# Side-chain recognition between a minibinder and a DUF559 protein

The target is a DUF559 domain-containing protein from Bacillota.

Target sequence: MDKKYMMPEDRSLLEKAKELRSHMTQEERKLWYLFLRKHRFRFYRQKIIGHYICDFYCPQTRLVIELDGSQHYTEKELAYDMKRTAFLESCHIHVIRFYNGQVNLHFREVCIEIERTIKERIKE

Starting minibinder sequence: SLDDYPPYERKAILEAASDVAVAYVNRAMREGSDRKIEIGLDALESLFEMLFAVDEAIAEMEQ

This is the structural model for those sequences.
Amino acid sequence: MDKKYMMPEDRSLLEKAKELRSHMTQEERKLWYLFLRKHRFRFYRQKIIGHYICDFYCPQTRLVIELDGSQHYTEKELAYDMKRTAFLESCHIHVIRFYNGQVNLHFREVCIEIERTIKERIKE
Amino acid sequence: SLDDYPPYERKAILEAASDVAVAYVNRAMREGSDRKIEIGLDALESLFEMLFAVDEAIAEMEQ
């Protein structure tokens, strides 16, 4: 397989991740700048894991946090999310998800749930 | 000018400014003002870009 031919697909994923970091949603910016950026555990934005771009990832706790603006998924979107979650769990990475409305209207509760999840993951 | 300060002092000033901007965004959220939220988040983004540059300067000094 010509490595040069596959480079455009890899570049596309990397370029997509860079674009997402440059054009974060308001909800992503709230969570990042108000909570995750200064967290005692390091988080990364728009982290590529396998073939997926994850909104936020903490390597130390192996935690992915996803923000989602959609309340209604098509069957294809649900299948994609299930495959994504299954892949990440097979890598021993836990995924938690919040709707944008939760970030906007229940921000403190979102942060509390993230902290609870982190504490559970570092407990024995 | 902020560039006239040593890198460690620049970092402290920028961190204090970021704390003020965080407080501003939190207040804007309580008021329900999307406009002020955007202004404060833009300020935070700019401040953290400057902090990244200062952190690079500090790293070069410490090598």
């Amino acid at each position: 397989m010509d490595k040069k031919y596959m480079m455009p697909e890899d570049r596309s994923l990397l370029e997509k991740a860079k674009e997402l970091r440059s054009h974060m949603t308001q909800e992503e910016r709230k969570l990042w700048y108000l909570f995750l950026r200064k967290h005692r555990f390091r988080f990364y934005r728009q982290k590529i894991i396998g073939h997926y771009i994850c909104d936020f990832y903490c390597p130390q706790t192996r935690l992915v946090i996803e923000l989602d603006g959609s309340q209604h998924y098509t069957e294809k979107e649900l299948a994609y999310d299930m495959k994504r979650t299954a892949f990440l769990e097979s890598c021993h990475i836990h995924v938690i998800r919040f709707y944008n409305g939760q970030v906007n209207l229940h921000f403190r509760e979102v942060c509390i749930e993230i902290e609870r999840t982190i504490k559970e993951r570092i407990k024995e | 000018s902020l560039d006239d300060y040593p890198p460690y002092e620049r970092k402290a000033i920028l961190e204090a400014a970021s704390d003020v901007a965080v407080a501003y965004v939190n207040r804007a959220m309580r008021e329900g003002s999307d406009r002020k939220i955007e202004i404060g988040l833009d300020a935070l983004e700019s401040l953290f870009e400057m902090l990244f540059a200062v952190d690079e300067a500090i790293a070069e000094m410490e090598q």

All structures and binding effects described here are computed predictions, not measurements.

## Step 1: M29I + F48G

M29I + F48G in the binder is predicted to weaken binding greatly relative to the starting design. M29, on the binder's first helix, lies against target K30, L34 and F107, while F48, on the second, rests on target Y33, R37 and K38. The variant cannot be placed reliably on the target, so its contacts are unknown. Isoleucine has less reach than methionine and glycine has no side chain, which suggests a loss of nonpolar contact on both helices.

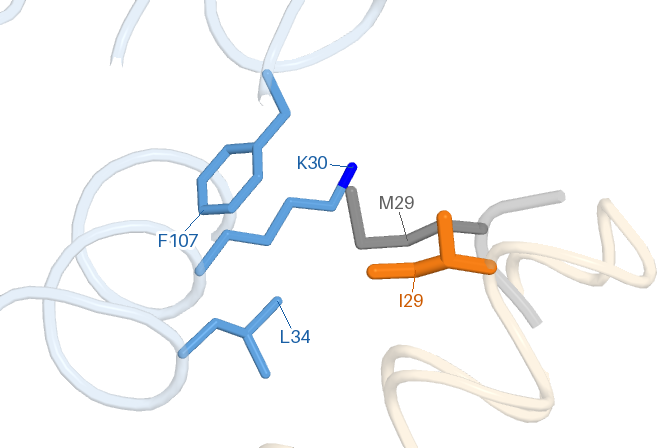
M29I beside target K30, L34 and F107, with the old side chain in gray, the new one in orange and target residues in blue. Throughout, dashed lines are the polar contacts of just the one model drawn; the text counts only contacts that most of the models share.

## Step 2: L44I + F48L

L44I + F48L is inferior to the starting design by the score. Binder L44 and F48 sit a helical turn apart, and both touch target Y33. The variant's binding mode is uncertain. Since both replacements remain hydrophobic, shape may matter here: isoleucine branches closer to the backbone, and leucine lacks the flat face of a ring.

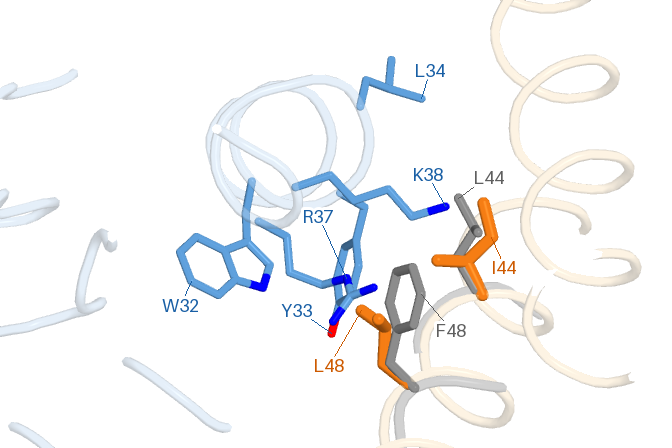
F48L and L44I overlaid on the earlier pose, near target W32, Y33, L34, R37 and K38.

## Step 3: D3E + M29E + E45D

The calculation disfavors D3E + M29E + E45D. In the starting binder, D3 lies in a loop with no lasting target contact, while E45 forms a salt bridge with target R29 and leans on Y33. No dependable complex emerges for the variant. A plausible cost is the charge that M29E would bring next to nonpolar target L34 and F107, although the three effects cannot be separated.

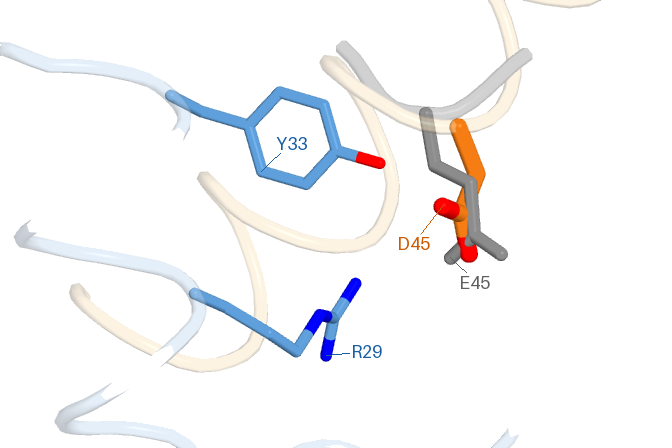
E45D superimposed on the earlier pose, with target R29 and Y33.

## Step 4: M29L + F48H

M29L + F48H is expected to reduce affinity sharply, and it leaves the binder's position unresolved. Leucine may not follow methionine's path toward target F107. Histidine keeps a ring at binder position 48, but a smaller, more polar one, which may be a poorer partner for target Y33 and the aliphatic stem of R37.

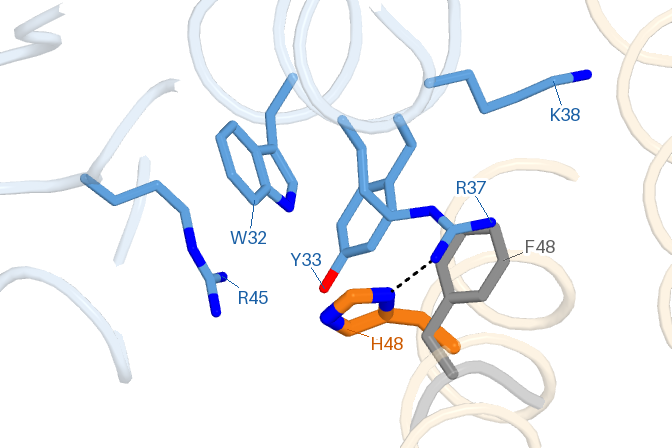
F48H among target W32, Y33, R37, K38 and R45.

## Step 5: L44H + E45I

L44H + E45I is predicted to be very harmful, so the starting sequence remains the best design so far. Both original residues contact target Y33, and binder E45 also pairs with target R29. The new contacts cannot be assigned, but isoleucine cannot form a salt bridge, and histidine puts polar atoms where leucine offers hydrocarbon. Either change could account for the loss.

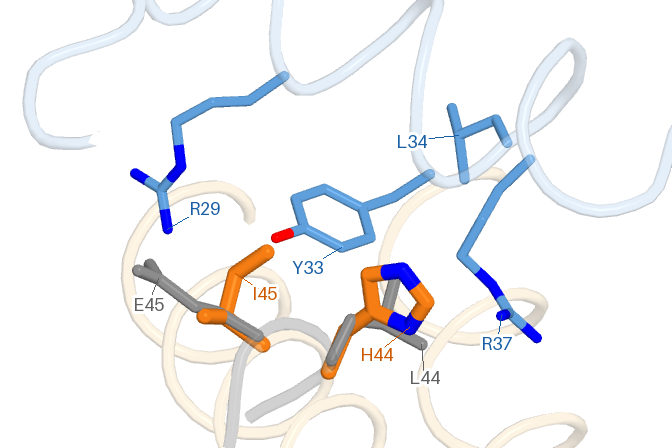
E45I and L44H laid over the earlier pose, with target R29, Y33, L34 and R37.

## Step 6: D34E + E38N + E45D

D34E + E38N + E45D is predicted to strengthen binding greatly, and all three substitutions are carried forward. All lie on the binder's second helix. D34 only grazes target Q26, whereas the longer E34 hydrogen-bonds to it. Binder N38 retains the hydrogen bond from E38 to target Q26 but gives up the salt bridge with R29. Binder D45 preserves the salt bridge to target R29 and the contact with Y33, and adds a hydrogen bond to that tyrosine.

Elsewhere, binder E15 gains salt bridges with target R37 and K38, and binder L41 meets target Q26. Binder I37 eases away from target Q26 and K30, and binder F48 from target K38. Better-matched polar side-chain lengths may let the helices settle differently, though no single substitution can take the credit. E45D also appears in the disfavored variant of step 3, which shows how little a combined result says about each part.

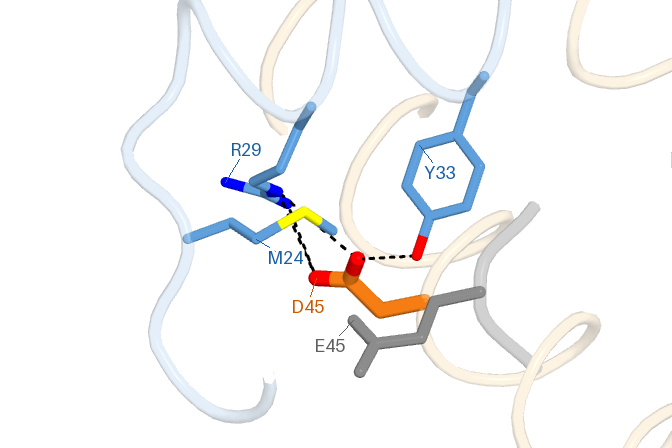
E45D with target M24, R29 and Y33.

## Step 7: S1Q + D45Q

Against the new best design so far, S1Q + D45Q is far inferior by the score. Binder S1, at the chain's tip, makes no persistent contact, so suspicion falls on position 45. The variant has no trustworthy placement, but glutamine is longer than aspartate and uncharged. It would forfeit the salt bridge with target R29 and might misalign the hydrogen bond to target Y33.

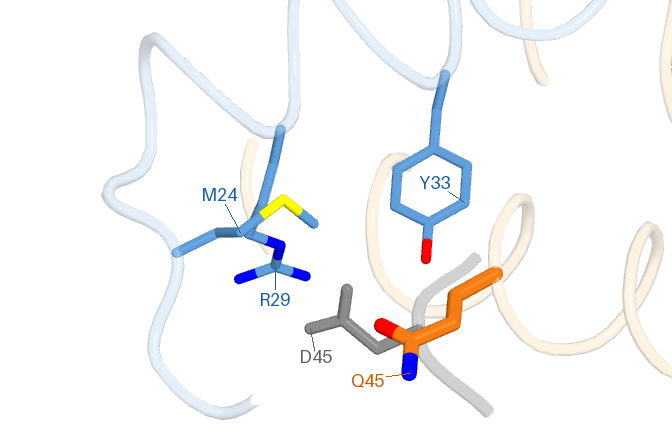
D45Q next to target M24, R29 and Y33.

## Step 8: V22Y + L44I + D45W

V22Y + L44I + D45W is strongly disfavored by the calculation. Beforehand, binder V22 sits against target L34, binder L44 against target Y33, and binder D45 links target R29 and Y33. Afterward, the arrangement is undetermined. Large aromatic rings may crowd sites that suit small side chains, and tryptophan also removes the charge that complements the arginine.

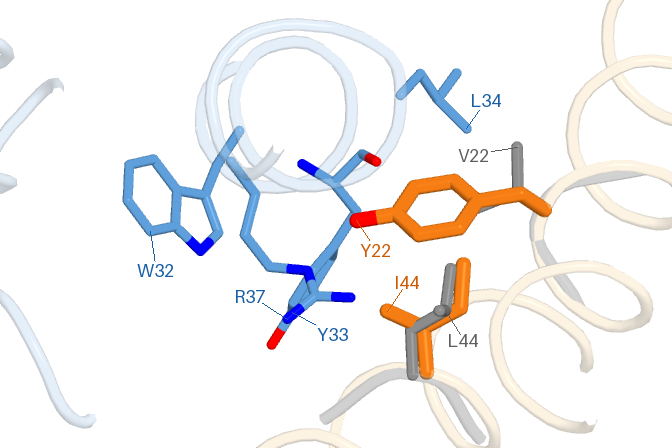
V22Y and L44I overlaid on the earlier pose, beside target W32, Y33, L34 and R37.

## Step 9: E34Q + F48G

E34Q + F48G is expected to reduce affinity substantially. Binder Q34 still hydrogen-bonds to target Q26, so that contact does not require a charge. In the best design so far, binder F48 nestles among target W32, Y33, R37 and R45, whereas G48 maintains no contact. The salt bridges from binder E15 to target R37 and K38 also disappear. Losing the ring is the likelier cause, perhaps compounded by glycine's tendency to loosen a helix.

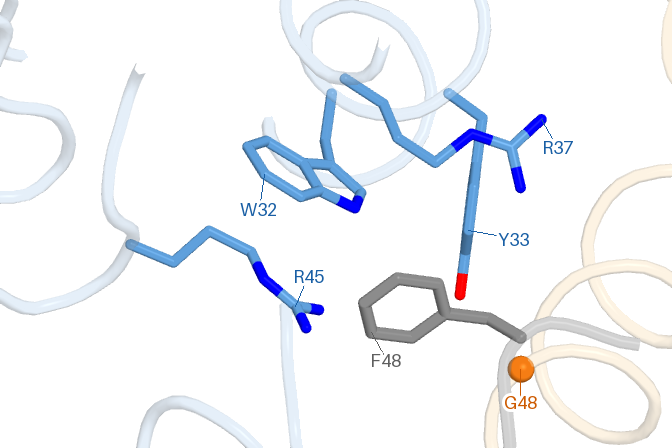
F48G with target W32, Y33, R37 and R45.

## Step 10: D45E + F48M

D45E + F48M is predicted to weaken binding markedly, with no well-defined complex to inspect. Restoring glutamate at binder position 45 keeps the charge but may sacrifice the hydrogen bond to target Y33, which the starting design lacks. Methionine, though hydrophobic, probably fits the target's aromatic and arginine side chains less well than the rigid ring of binder F48.

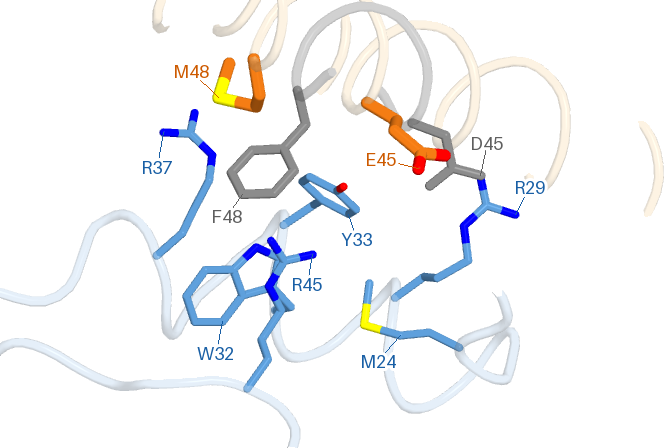
F48M and D45E near target R29, W32, Y33, R37 and R45.

## Step 11: P7L + N38S + D42N

P7L + N38S + D42N is predicted to be harmful. Binder position 7 makes no sustained contact with either side chain. Binder S38 loses asparagine's hydrogen bond to target Q26 and merely brushes R29, while binder N42 turns a salt bridge with target R29 into a hydrogen bond. Contacts from binder E15 to target K38 and from binder F48 to target R45 are lost too. Less reach at 38 and less charge at 42 may both contribute.

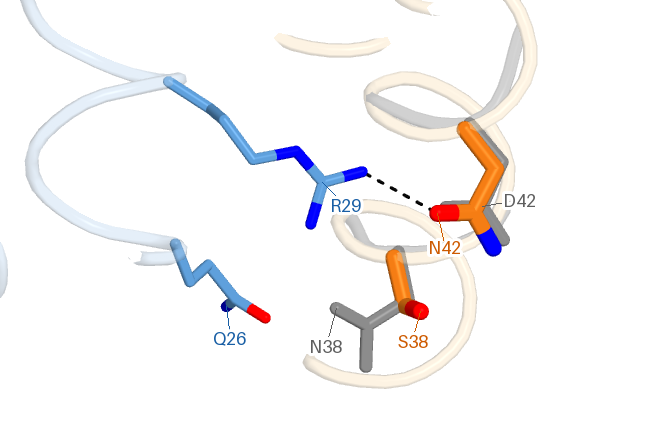
N38S and D42N with target Q26 and R29.

## Step 12: N26R + F52E

N26R + F52E is expected to enhance affinity, and both substitutions join the best design so far. On the binder's first helix, N26 scarcely reaches target L34, whereas R26 lies along it and hydrogen-bonds to its backbone. On the second helix, F52 has no stable target contact, whereas E52 forms a salt bridge with target R45. Arginine's long stem and polar tip appear to suit one site, and a complementary charge the other, but their separate shares are unknown.

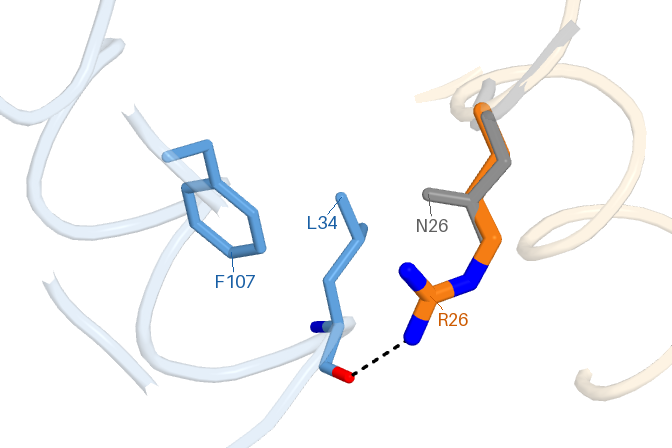
N26R beside target L34 and F107.

## Step 13: N38I + D45N

Compared with this updated design, N38I + D45N is heavily disfavored by the calculation. Its contacts cannot be read with confidence. Isoleucine cannot replace the side-chain hydrogen bond from binder N38 to target Q26. Asparagine at binder position 45 keeps aspartate's size but loses its charge, so a weaker pairing with target R29 is another possible cause.

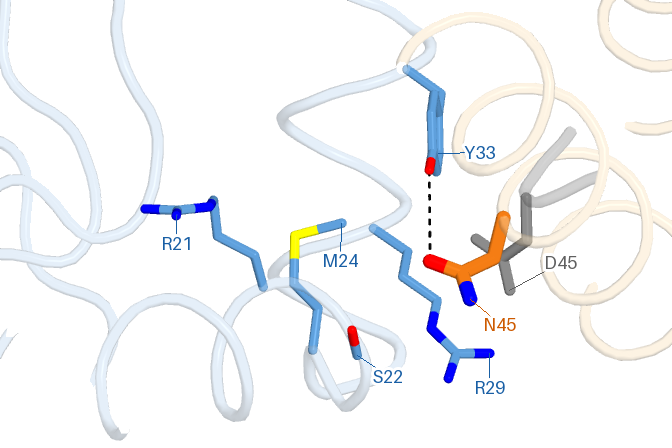
D45N among target R21, S22, M24, R29 and Y33.

## Step 14: I37H + L44W + F48R

By the score, I37H + L44W + F48R is much inferior. Binder I37 only skims target Q26 and K30, while binder L44 and F48 both bear on target Y33. The prediction settles on no clear orientation for the variant. Tryptophan may be too bulky at 44, and arginine at 48 would bring positive charge close to target R37 and R45.

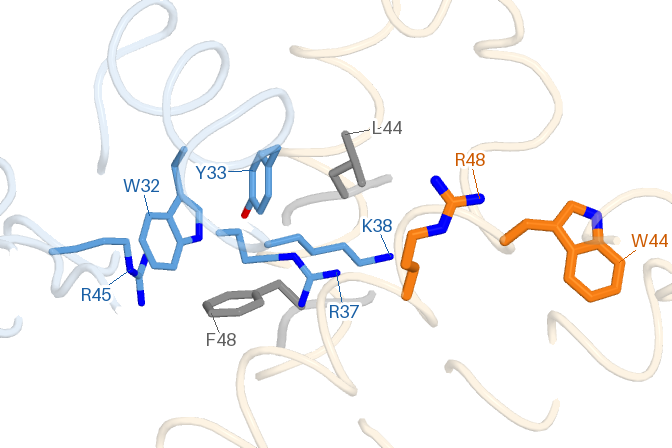
F48R and L44W superimposed on the earlier pose, with target W32, Y33, R37, K38 and R45.

## Step 15: M29V + N38Q + L44M

M29V + N38Q + L44M is predicted to be highly harmful. Where binder M29 spans target K30, L34 and F107, V29 makes only glancing contact with K30. Binder Q38 lies near target Q26 and R29 without asparagine's hydrogen bond, while binder M44 still rests on target Y33. Binder S18 also loses a hydrogen bond to target R37, and binder V22 parts from target L34. The pattern suggests that side-chain length matters at both 29 and 38.

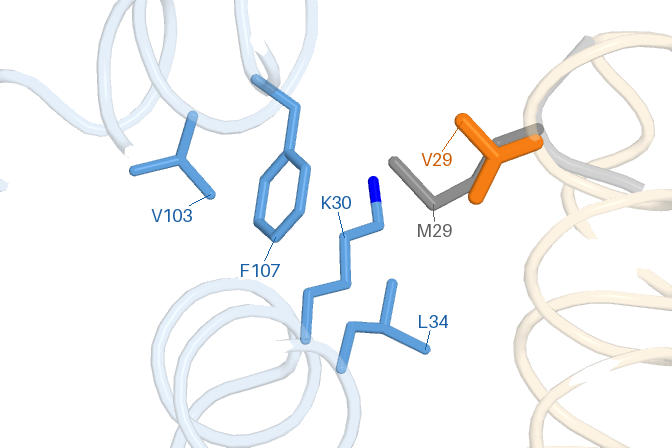
M29V with target K30, L34, V103 and F107.

## Step 16: D19W + M29Y + I37Y

D19W + M29Y + I37Y is expected to reduce affinity greatly. The binder adopts a different pose. In place of the salt bridge from binder D19 to target K38, W19 contacts target H106 and E109. Binder Y29 leaves the target L34 patch for L78, D81, M82 and R97, hydrogen-bonding to target D81, T85 and R97. Binder position 37, previously marginal, now meets target Y73 and hydrogen-bonds to Y99. The bulky rings may fit the original site poorly, and their new contacts evidently do not compensate.

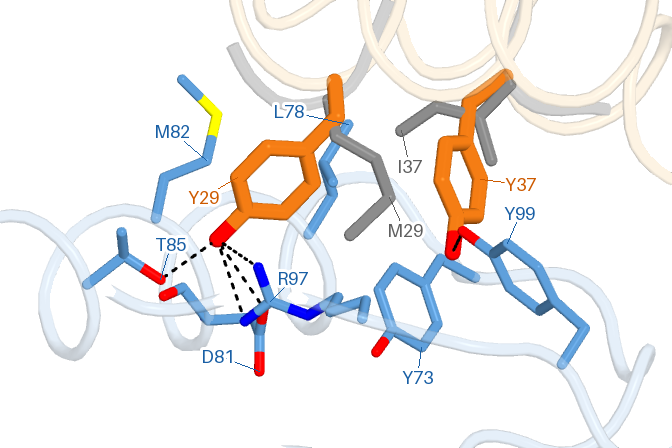
M29Y and I37Y with the old binder laid onto the new pose, near target Y73, L78, D81, M82, T85, R97 and Y99.

## Step 17: L41P + L44A + L51Y

The calculation strongly disfavors L41P + L44A + L51Y and gives no reliable bound structure. Binder L41 lies against target Q26, R29 and K30, with a backbone hydrogen bond to R29. Proline would probably distort the second helix here, and alanine at 44 would cover less of target Y33. Binder L51 has only slight contact with target R37, which says little about the effect of replacing it.

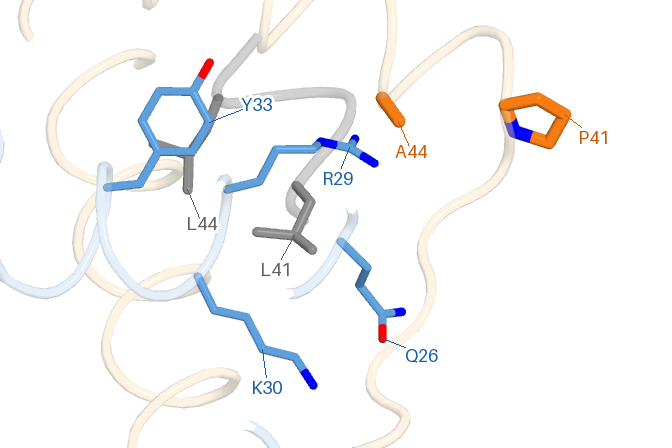
L41P and L44A laid over the earlier pose, with target Q26, R29, K30 and Y33.

## Step 18: R26G + L41I + D45I

R26G + L41I + D45I is predicted to weaken binding severely, and the variant's placement is uncertain. Glycine removes the binder side chain that engages target L34. Isoleucine at 41 changes the shape presented to target Q26, R29 and K30, and at 45 it removes the carboxylate that links target R29 and Y33. Any of these could contribute.

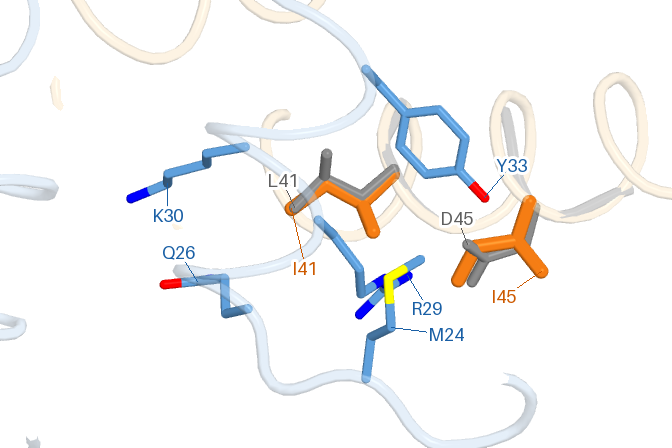
D45I and L41I overlaid on the earlier pose, beside target M24, Q26, R29, K30 and Y33.

## The best design and what the target prefers

The highest-ranked design is that of step 12. It differs from the start by N26R + D34E + E38N + E45D + F52E, is predicted to bind much more strongly, and has a confidently modelled interface.

Final minibinder sequence: SLDDYPPYERKAILEAASDVAVAYVRRAMREGSERKINIGLDALDSLFEMLEAVDEAIAEMEQ

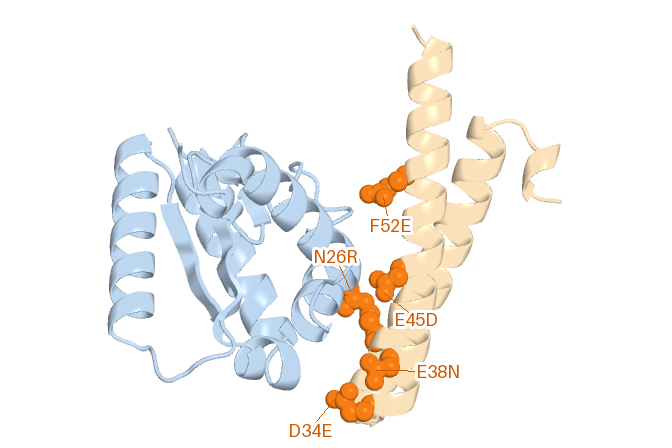
The final complex, with the target in pale blue, the binder in pale orange and side chains that differ from the start as orange spheres.

Because every variant combines substitutions, preferences at single positions are inferences. The predictions favor a hydrophobic center shared by both binder helices. On the first, V22 and V25 cover target L34, and a long, unbranched M29 reaches target K30 and F107. On the second, L41 and L44 lie along the target helix from Q26 to Y33, and the ring of binder F48 fits among target W32, Y33, R37 and R45.

Around this center, the predictions favor acidic binder residues opposite the target's basic ones: D42 and the short D45 for R29, E15 for R37 and K38, D19 for K38, and E52 for R45. They also favor hydrogen-bonding groups of suitable length, with binder E34 and N38 at target Q26, binder D45 at target Y33, binder S18 at target R37, and binder R26 at the backbone of target L34.

The calculation disfavors variants that replace binder M29 or F48, even with other hydrophobic residues, and those that remove the charge at 42 or 45. It likewise argues against bulky rings in place of small contact residues, and against glycine or proline in the contacting helices.